Side-chain choices in a minibinder against a Cyanovirin-N domain-containing protein

The target is a Cyanovirin-N domain-containing protein from Cyanophyceae.

Target sequence: MNPLGKEALAGNFSRSCGNIRVEQGQFLHATCKDRSANNRNTSLDLNSGIGNKDGHLTRSGGYISTCKNIKWDGGTTLQADCRTYSKDWRTGTKLDLNRVISNQDGNLTFDRNTSWRRR

Starting binder sequence: VSKEIDRMLKKMSLDELAEFGKRLADKAEDGSKLAERQLKRAARELMRRMRALGYEYEYENVTASEYYEMADEALEIIRELQ

Co-folded model of the target and the binder:
């Protein structure tokens, strides 16, 4: 039995969080339900868990130092122009924050584990 | 033809599959619809191999950026099984 839904999927914070906003292209804020179904205000520094791999936004960290023109779509999609290994810019790389962030008992948390699940 | 690429993908080592898919991801981000379709096939082949090892990917579809992460994570899992 999984309190976050039918199957134990990583991420998908927006299923149990509202009032979602991204400040300065870096700080994610939301109001999330804890395991008692109470609302909690929570924040997460996206730079601590989102990075840039050859011009692509990925799970890791540090994207602020190698990405520019950071945009947020008003929902869960982050977009940026990020530096490639060849020192070019890949424009418009996108990451759905629902793929990498979950609500853990009322707290926004990066899924430190891979999206591969052991069965 | 699409069956031809599937046959080619099955012959690749895991390292070759990961690298090939990353090159497809780059081309897909550049707008190639062919590369976008081929990337989906590369992702499915990677998922098939990992499923045989007891690992399921949480998402059915991946973007170009997500493929990079998915592939590197799969390689790390395989190395840890060594």
């Amino acid at each position: 039995m999984n309190p976050l839904g039918k199957e134990a999927l990583a991420g998908n914070f927006s299923r149990s969080c509202g009032n979602i906003r991204v400040e300065q292209g870096q700080f994610l804020h939301a109001t999330c339900k804890d395991r008692s179904a109470n609302n909690r205000n929570t924040s997460l520094d996206l730079n601590s868990g989102i990075g840039n791999k050859d011009g692509h936004l990925t799970r890791s960290g540090g994207y602020i130092s190698t990405c520019k023109n950071i945009k947020w779509d008003g929902g869960t999609t982050l977009q940026a122009d990020c530096r490639t290994y060849s020192k070019d810019w890949r424009t418009g790389t996108k990451l759905d924050l629902n793929r990498v962030i979950s609500n853990q008992d009322g707290n926004l948390t990066f899924d430190r584990n891979t999206s591969w699940r052991r069965r | 033809v699409s069956k031809e690429i599937d046959r080619m993908l099955k012959k690749m080592s895991l390292d070759e599959l990961a690298e090939f898919g990353k090159r497809l991801a780059d081309k897909a981000e550049d707008g190639s619809k062919l590369a976008e379709r081929q990337l989906k096939r590369a992702a499915r082949e990677l998922m098939r191999r990992m499923r045989a090892l007891g690992y399921e990917y949480e998402y059915e579809n991946v973007t170009a950026s997500e493929y990079y992460e998915m592939a590197d994570e799969a390689l790390e899992i395989i190395r840890e099984l060594q």

All structures and binding effects described here come from computation rather than experiment.

Q: What happens when the binder takes E to D at position 29, in helix 2, and N to Q at loop position 61?

A: Predicted affinity is about the same, so the starting design remains the running best. The shorter D29 largely gives up the packing of E29 against target H56 and R90, while Q61 gains a backbone hydrogen bond to target R99.

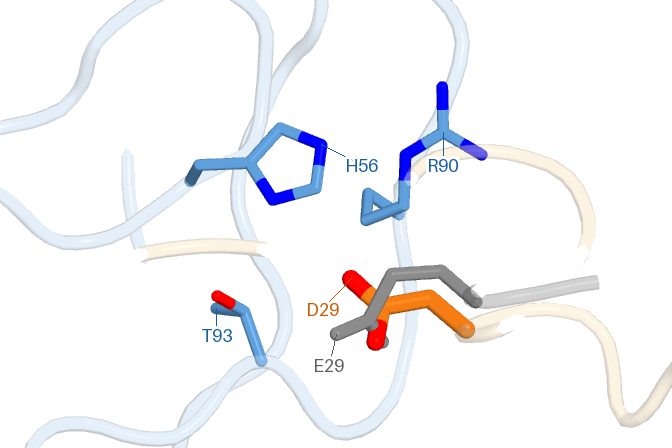
E to D at position 29, with the old side chain gray, the new one orange, and target H56, R90 and T93 blue. The close-ups each come from a single predicted structure, whose polar contacts are dashed; a bond that most other predictions lack is treated as absent in the text.

Q: What about D to N at position 26, in helix 2, with E to D at position 69, in helix 4?

A: The modelled interface improves greatly, and this mutant becomes the running best. Binder D26 forms a salt bridge with target R90 but lies near the like-charged target D54. Neutral N26 hydrogen bonds to both and keeps the bond to target H56, plausibly relieving repulsion. D69 loses a salt bridge to target R59 but still bonds to its backbone and now rests against target T58. Neither substitution is tested alone, so the gain belongs to the pair.

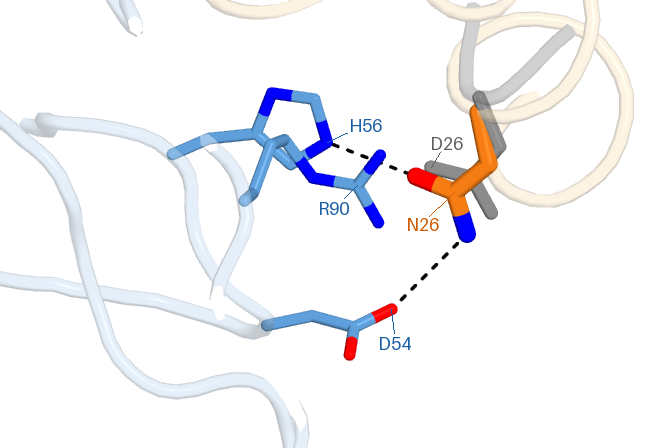
D to N at position 26, beside target D54, H56 and R90.

Q: How does G to W at loop position 54 fare with D to Y at position 69?

A: The pair is expected to reduce affinity sharply and is dropped. No reliable bound arrangement emerges. In the running best, G54 bonds backbone to backbone with target R119, and D69 fits against target T58 and R59. A bulky ring may be hard to accommodate at either site.

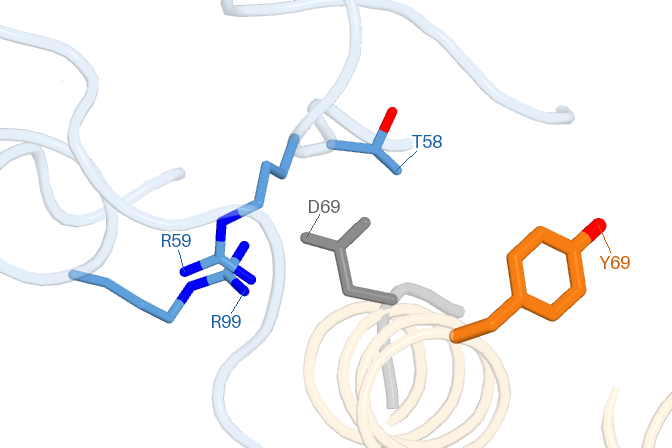
D to Y at position 69, overlaid on the earlier pose near target T58, R59 and R99.

Q: What does E to S at position 29 do?

A: It is expected to enhance affinity and joins the running best. E29 lies against target H56, whereas S29 only grazes H56 and R90, so the contacts do not explain the gain. Since aspartate brought no benefit in an earlier combination, losing the charge may matter more than shortening the side chain.

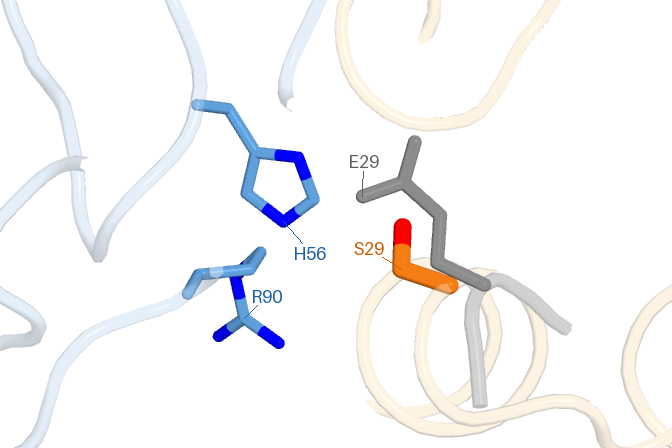
E to S at position 29, near target H56 and R90.

Q: What follows from Y to K at position 68 and D to S at position 72, both in helix 4?

A: The modelled interface deteriorates severely, and neither is kept. The mutant cannot be placed on the target with confidence. Y68 ordinarily lies across target K53, D54 and H56 and hydrogen bonds to D54, while D72 forms a salt bridge with K53. Removing both the ring and the acid, and adding a positive charge near K53, probably undermines this patch.

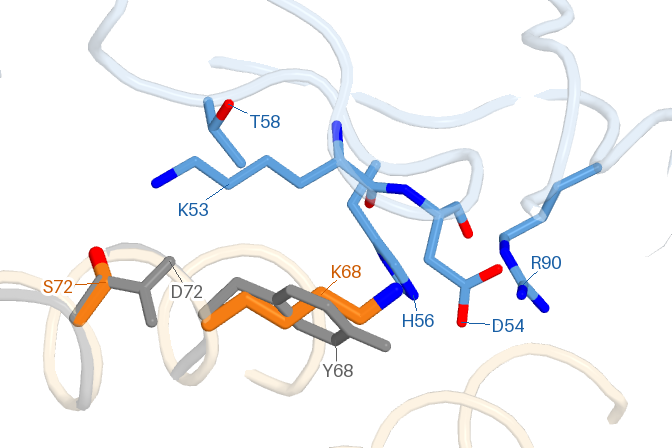
Y to K at position 68 and D to S at position 72, overlaid on the earlier pose near target K53, D54 and H56.

Q: And E to S at position 66 with D to P at position 69, in the same helix?

A: These are expected to reduce affinity greatly, so the running best stands. S66 loses the salt bridge to target R99, and P69 loses the hydrogen bond to the backbone of target R59. The salt bridge from binder E73 to R59 also disappears. Proline may additionally distort the helix.

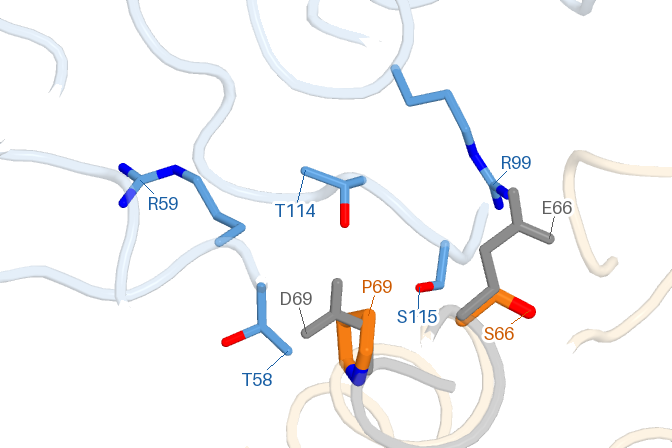
D to P at position 69 and E to S at position 66, with target T58, R59 and R99.

Q: What comes of combining M to K at position 47 in helix 3, E to M at loop position 58, and A to P at position 64 in helix 4?

A: The modelled interface improves, and all three carry forward. M58 trades a salt bridge with target R117 for packing against target A8 and R117, while keeping its backbone bond to target S115. Positions 47 and 64 still only brush the target, though binder S65 shifts its hydrogen bonding from the backbone of target K94 to H56 and T93. Methionine's flexible, nonpolar chain may help, but its effect is not isolated.

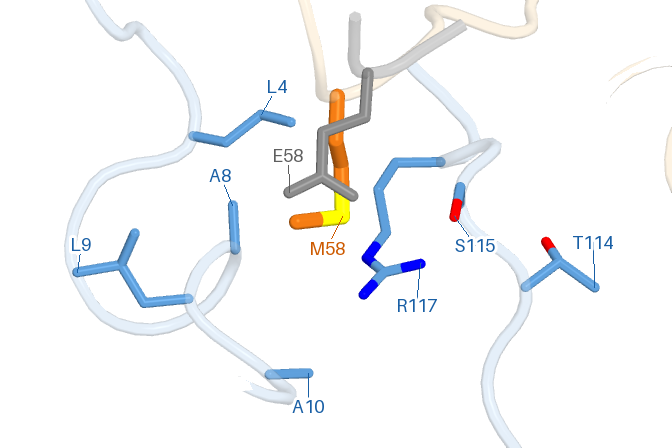
E to M at position 58, with nearby target residues including A8, S115 and R117.

Q: What about K to R at position 10, R to A at position 51 and Y to F at position 67, in helices 1, 3 and 4?

A: Expected affinity hardly moves, and none is adopted. These positions make no lasting contact with the target before or after.

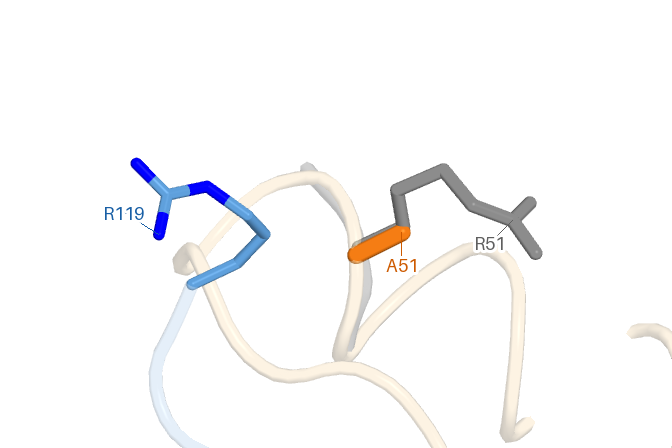
R to A at position 51, with target R119.

Q: How does the binder respond to N to D at position 61?

A: The modelled interface is about as good as before, leaving the running best in place. D61 gains a backbone hydrogen bond to target R99, which N61 only skims. Binder R51 also comes near the like-charged target R119, possibly offsetting any benefit.

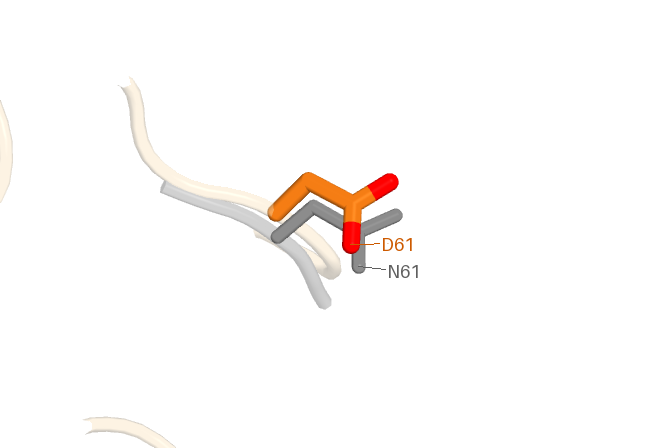
N to D at position 61, with no target residue close enough to draw.

Q: What is the effect of E to K at position 56, in the binder's strand, with P to L at position 64?

A: This mutant is expected to reduce affinity and is set aside. K56 preserves the backbone pairing with target R117 but brings a positive charge beside target R119. L64 stays at the margin, while binder D30 loses its salt bridge to target R90 and binder S65 its hydrogen bond to target H56. Repulsion is a plausible cause, though either substitution could contribute.

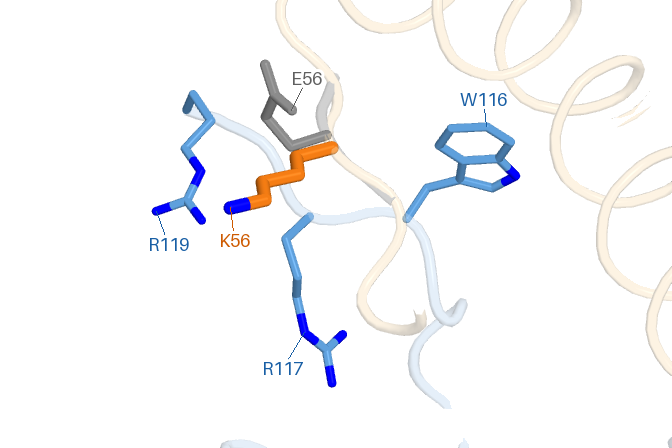
E to K at position 56, alongside target W116, R117 and R119.

Q: What if N to D at position 61 accompanies Y to F at position 67?

A: No appreciable change in affinity is predicted, and neither is retained. D61 again bonds through the backbone to target R99, and F67, like the tyrosine, has no stable target contact. Binder E73 loses its bond to the backbone of target S115.

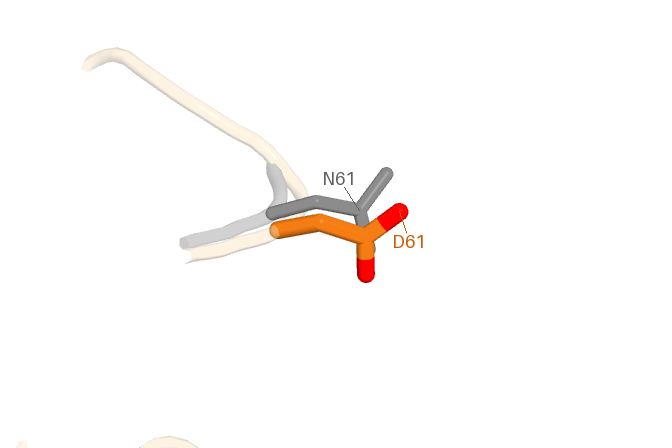
N to D at position 61 in this mutant, with no target residue within drawing range.

Q: How does M to L at position 50, in helix 3, fare?

A: The modelled interface holds steady, and M50 stays. Both side chains nestle against target W116, suggesting that either nonpolar shape can cover its ring.

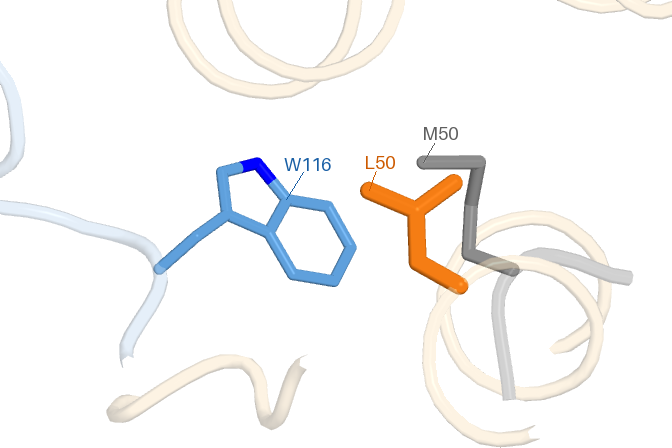
M to L at position 50, next to target W116.

Q: What does Y to R at position 68 do on its own?

A: It is expected to reduce affinity drastically and is not kept. The mutant has no dependable docked structure. Although arginine could in principle pair with target D54, it apparently cannot replace a ring that lies across target K53, D54 and H56 while offering a hydroxyl to D54.

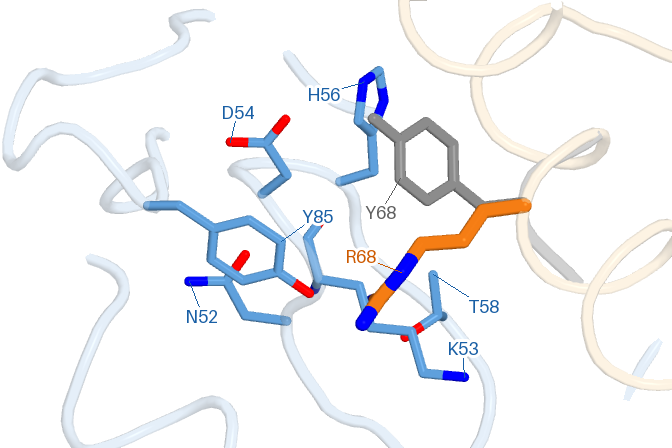
Y to R at position 68, overlaid on the earlier pose near target K53, D54 and H56.

Q: What about Y to E at both loop position 59 and position 68?

A: The modelled interface deteriorates greatly, so both tyrosines stay. The binding arrangement becomes uncertain. The mutant removes the Y59 ring from target R99 and S115, and replaces Y68 with an acid that could repel target D54. Losing Y68 may be enough, so the cost at position 59 is unknown.

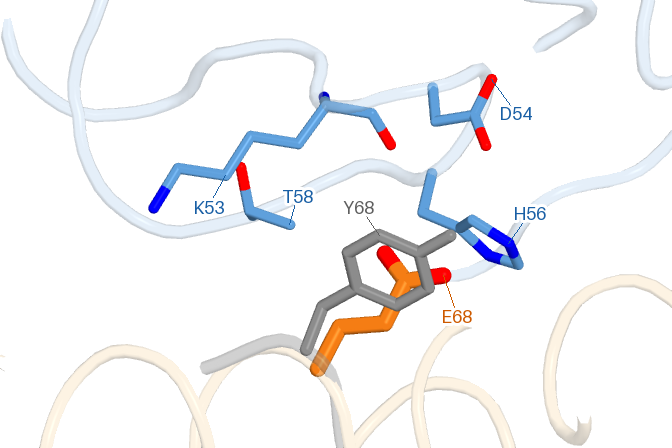
Y to E at position 68, overlaid on the earlier pose near target K53, D54, H56 and T58.

Q: What happens with R to A at position 51 alone?

A: Predicted affinity is essentially unchanged, as is the running best. Neither side chain engages the target consistently.

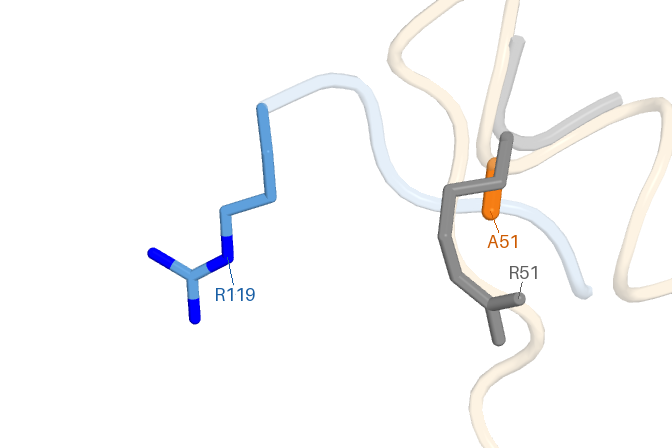
R to A at position 51, shown with target R119.

Q: How do K to R at position 47, Y to R at position 68 and M to Q at position 70 behave together?

A: They are expected to reduce affinity steeply and are discarded. No trustworthy complex is obtained. K47 only brushes target W116, whereas M70, in helix 4, packs against it and makes a backbone hydrogen bond to it. Polar glutamine may suit that site less well, but arginine at position 68 already causes a large predicted loss by itself.

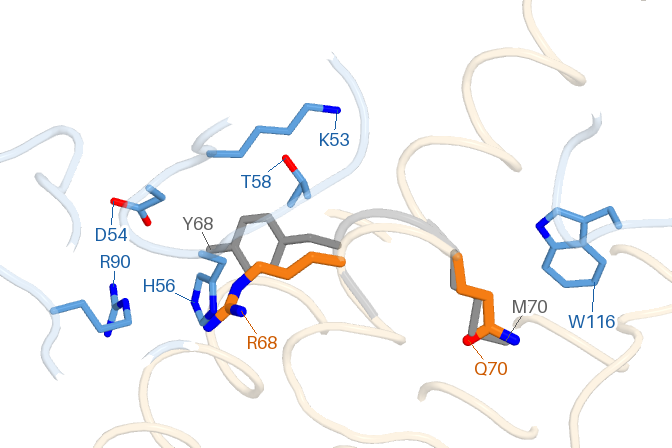
Y to R at position 68 and M to Q at position 70, overlaid on the earlier pose near target K53, D54, H56 and W116.

Q: What results from Y to E at position 57, in the strand, and E to L at position 73, in helix 4?

A: The modelled interface deteriorates sharply, and the running best is retained. E57 still touches target W116 but lacks the tyrosine's hydrogen bond to target R99 and its packing against S115. L73 rests against target R59 and N113, without glutamate's salt bridge to R59 or its bond to the S115 backbone. These lost polar contacts probably contribute, in unknown shares.

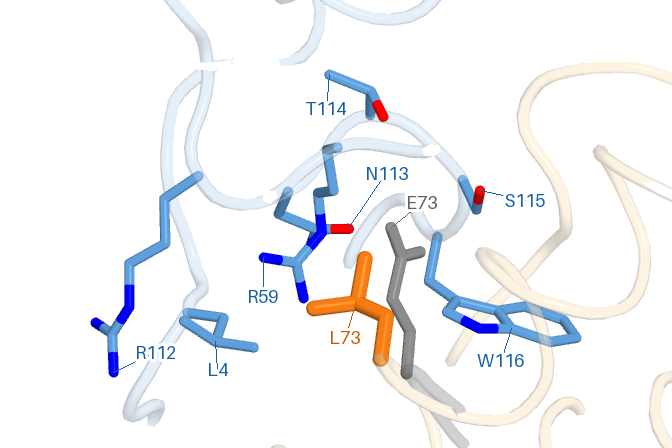
E to L at position 73, with nearby target residues including R59, N113, T114 and S115.

The best design overall carries D to N at position 26, E to S at 29, M to K at 47, E to M at 58, A to P at 64 and E to D at 69. Its interface is confidently modelled and greatly improved over the start.

Final binder sequence: VSKEIDRMLKKMSLDELAEFGKRLANKASDGSKLAERQLKRAARELKRRMRALGYEYMYENVTPSEYYDMADEALEIIRELQ

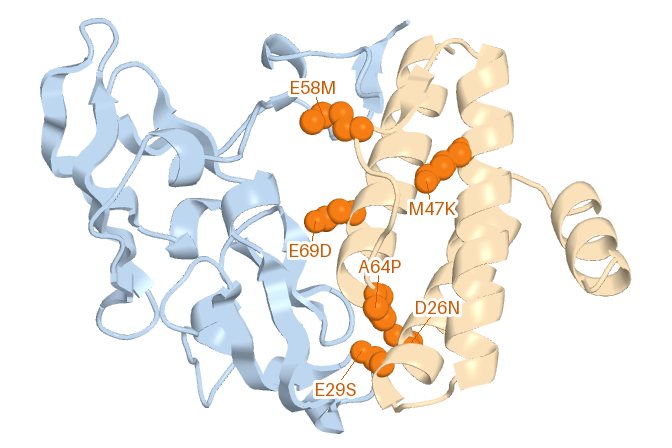
The whole final complex, with the target pale blue, the binder pale orange, and side chains that differ from the start as orange spheres.

The predictions favor a binder that surrounds target W116 with nonpolar and aromatic side chains, here L46, M50, Y55, Y57, M70, A74 and I77, with leucine also tolerated at 50. Binder positions 54, 56 and 58 pair their backbones with target R119, R117 and S115. The clearest single preference is for tyrosine at 68, against target K53, D54 and H56. Near H56, the predictions favor a small, neutral serine at 29. Asparagine at 26, aspartate at 69 and methionine at 58 are favored as parts of combinations.

Acids at binder positions 30, 66, 72 and 73 complement target R90, R99, K53 and R59, respectively. The predictions argue against a charged replacement for Y68. Less certainly, because these substitutions come in pairs, they also disfavor bulky rings at 54 or 69, proline at 69, lysine at 56, acids in place of Y57 or Y59, and removal of the acids at 66, 72 or 73.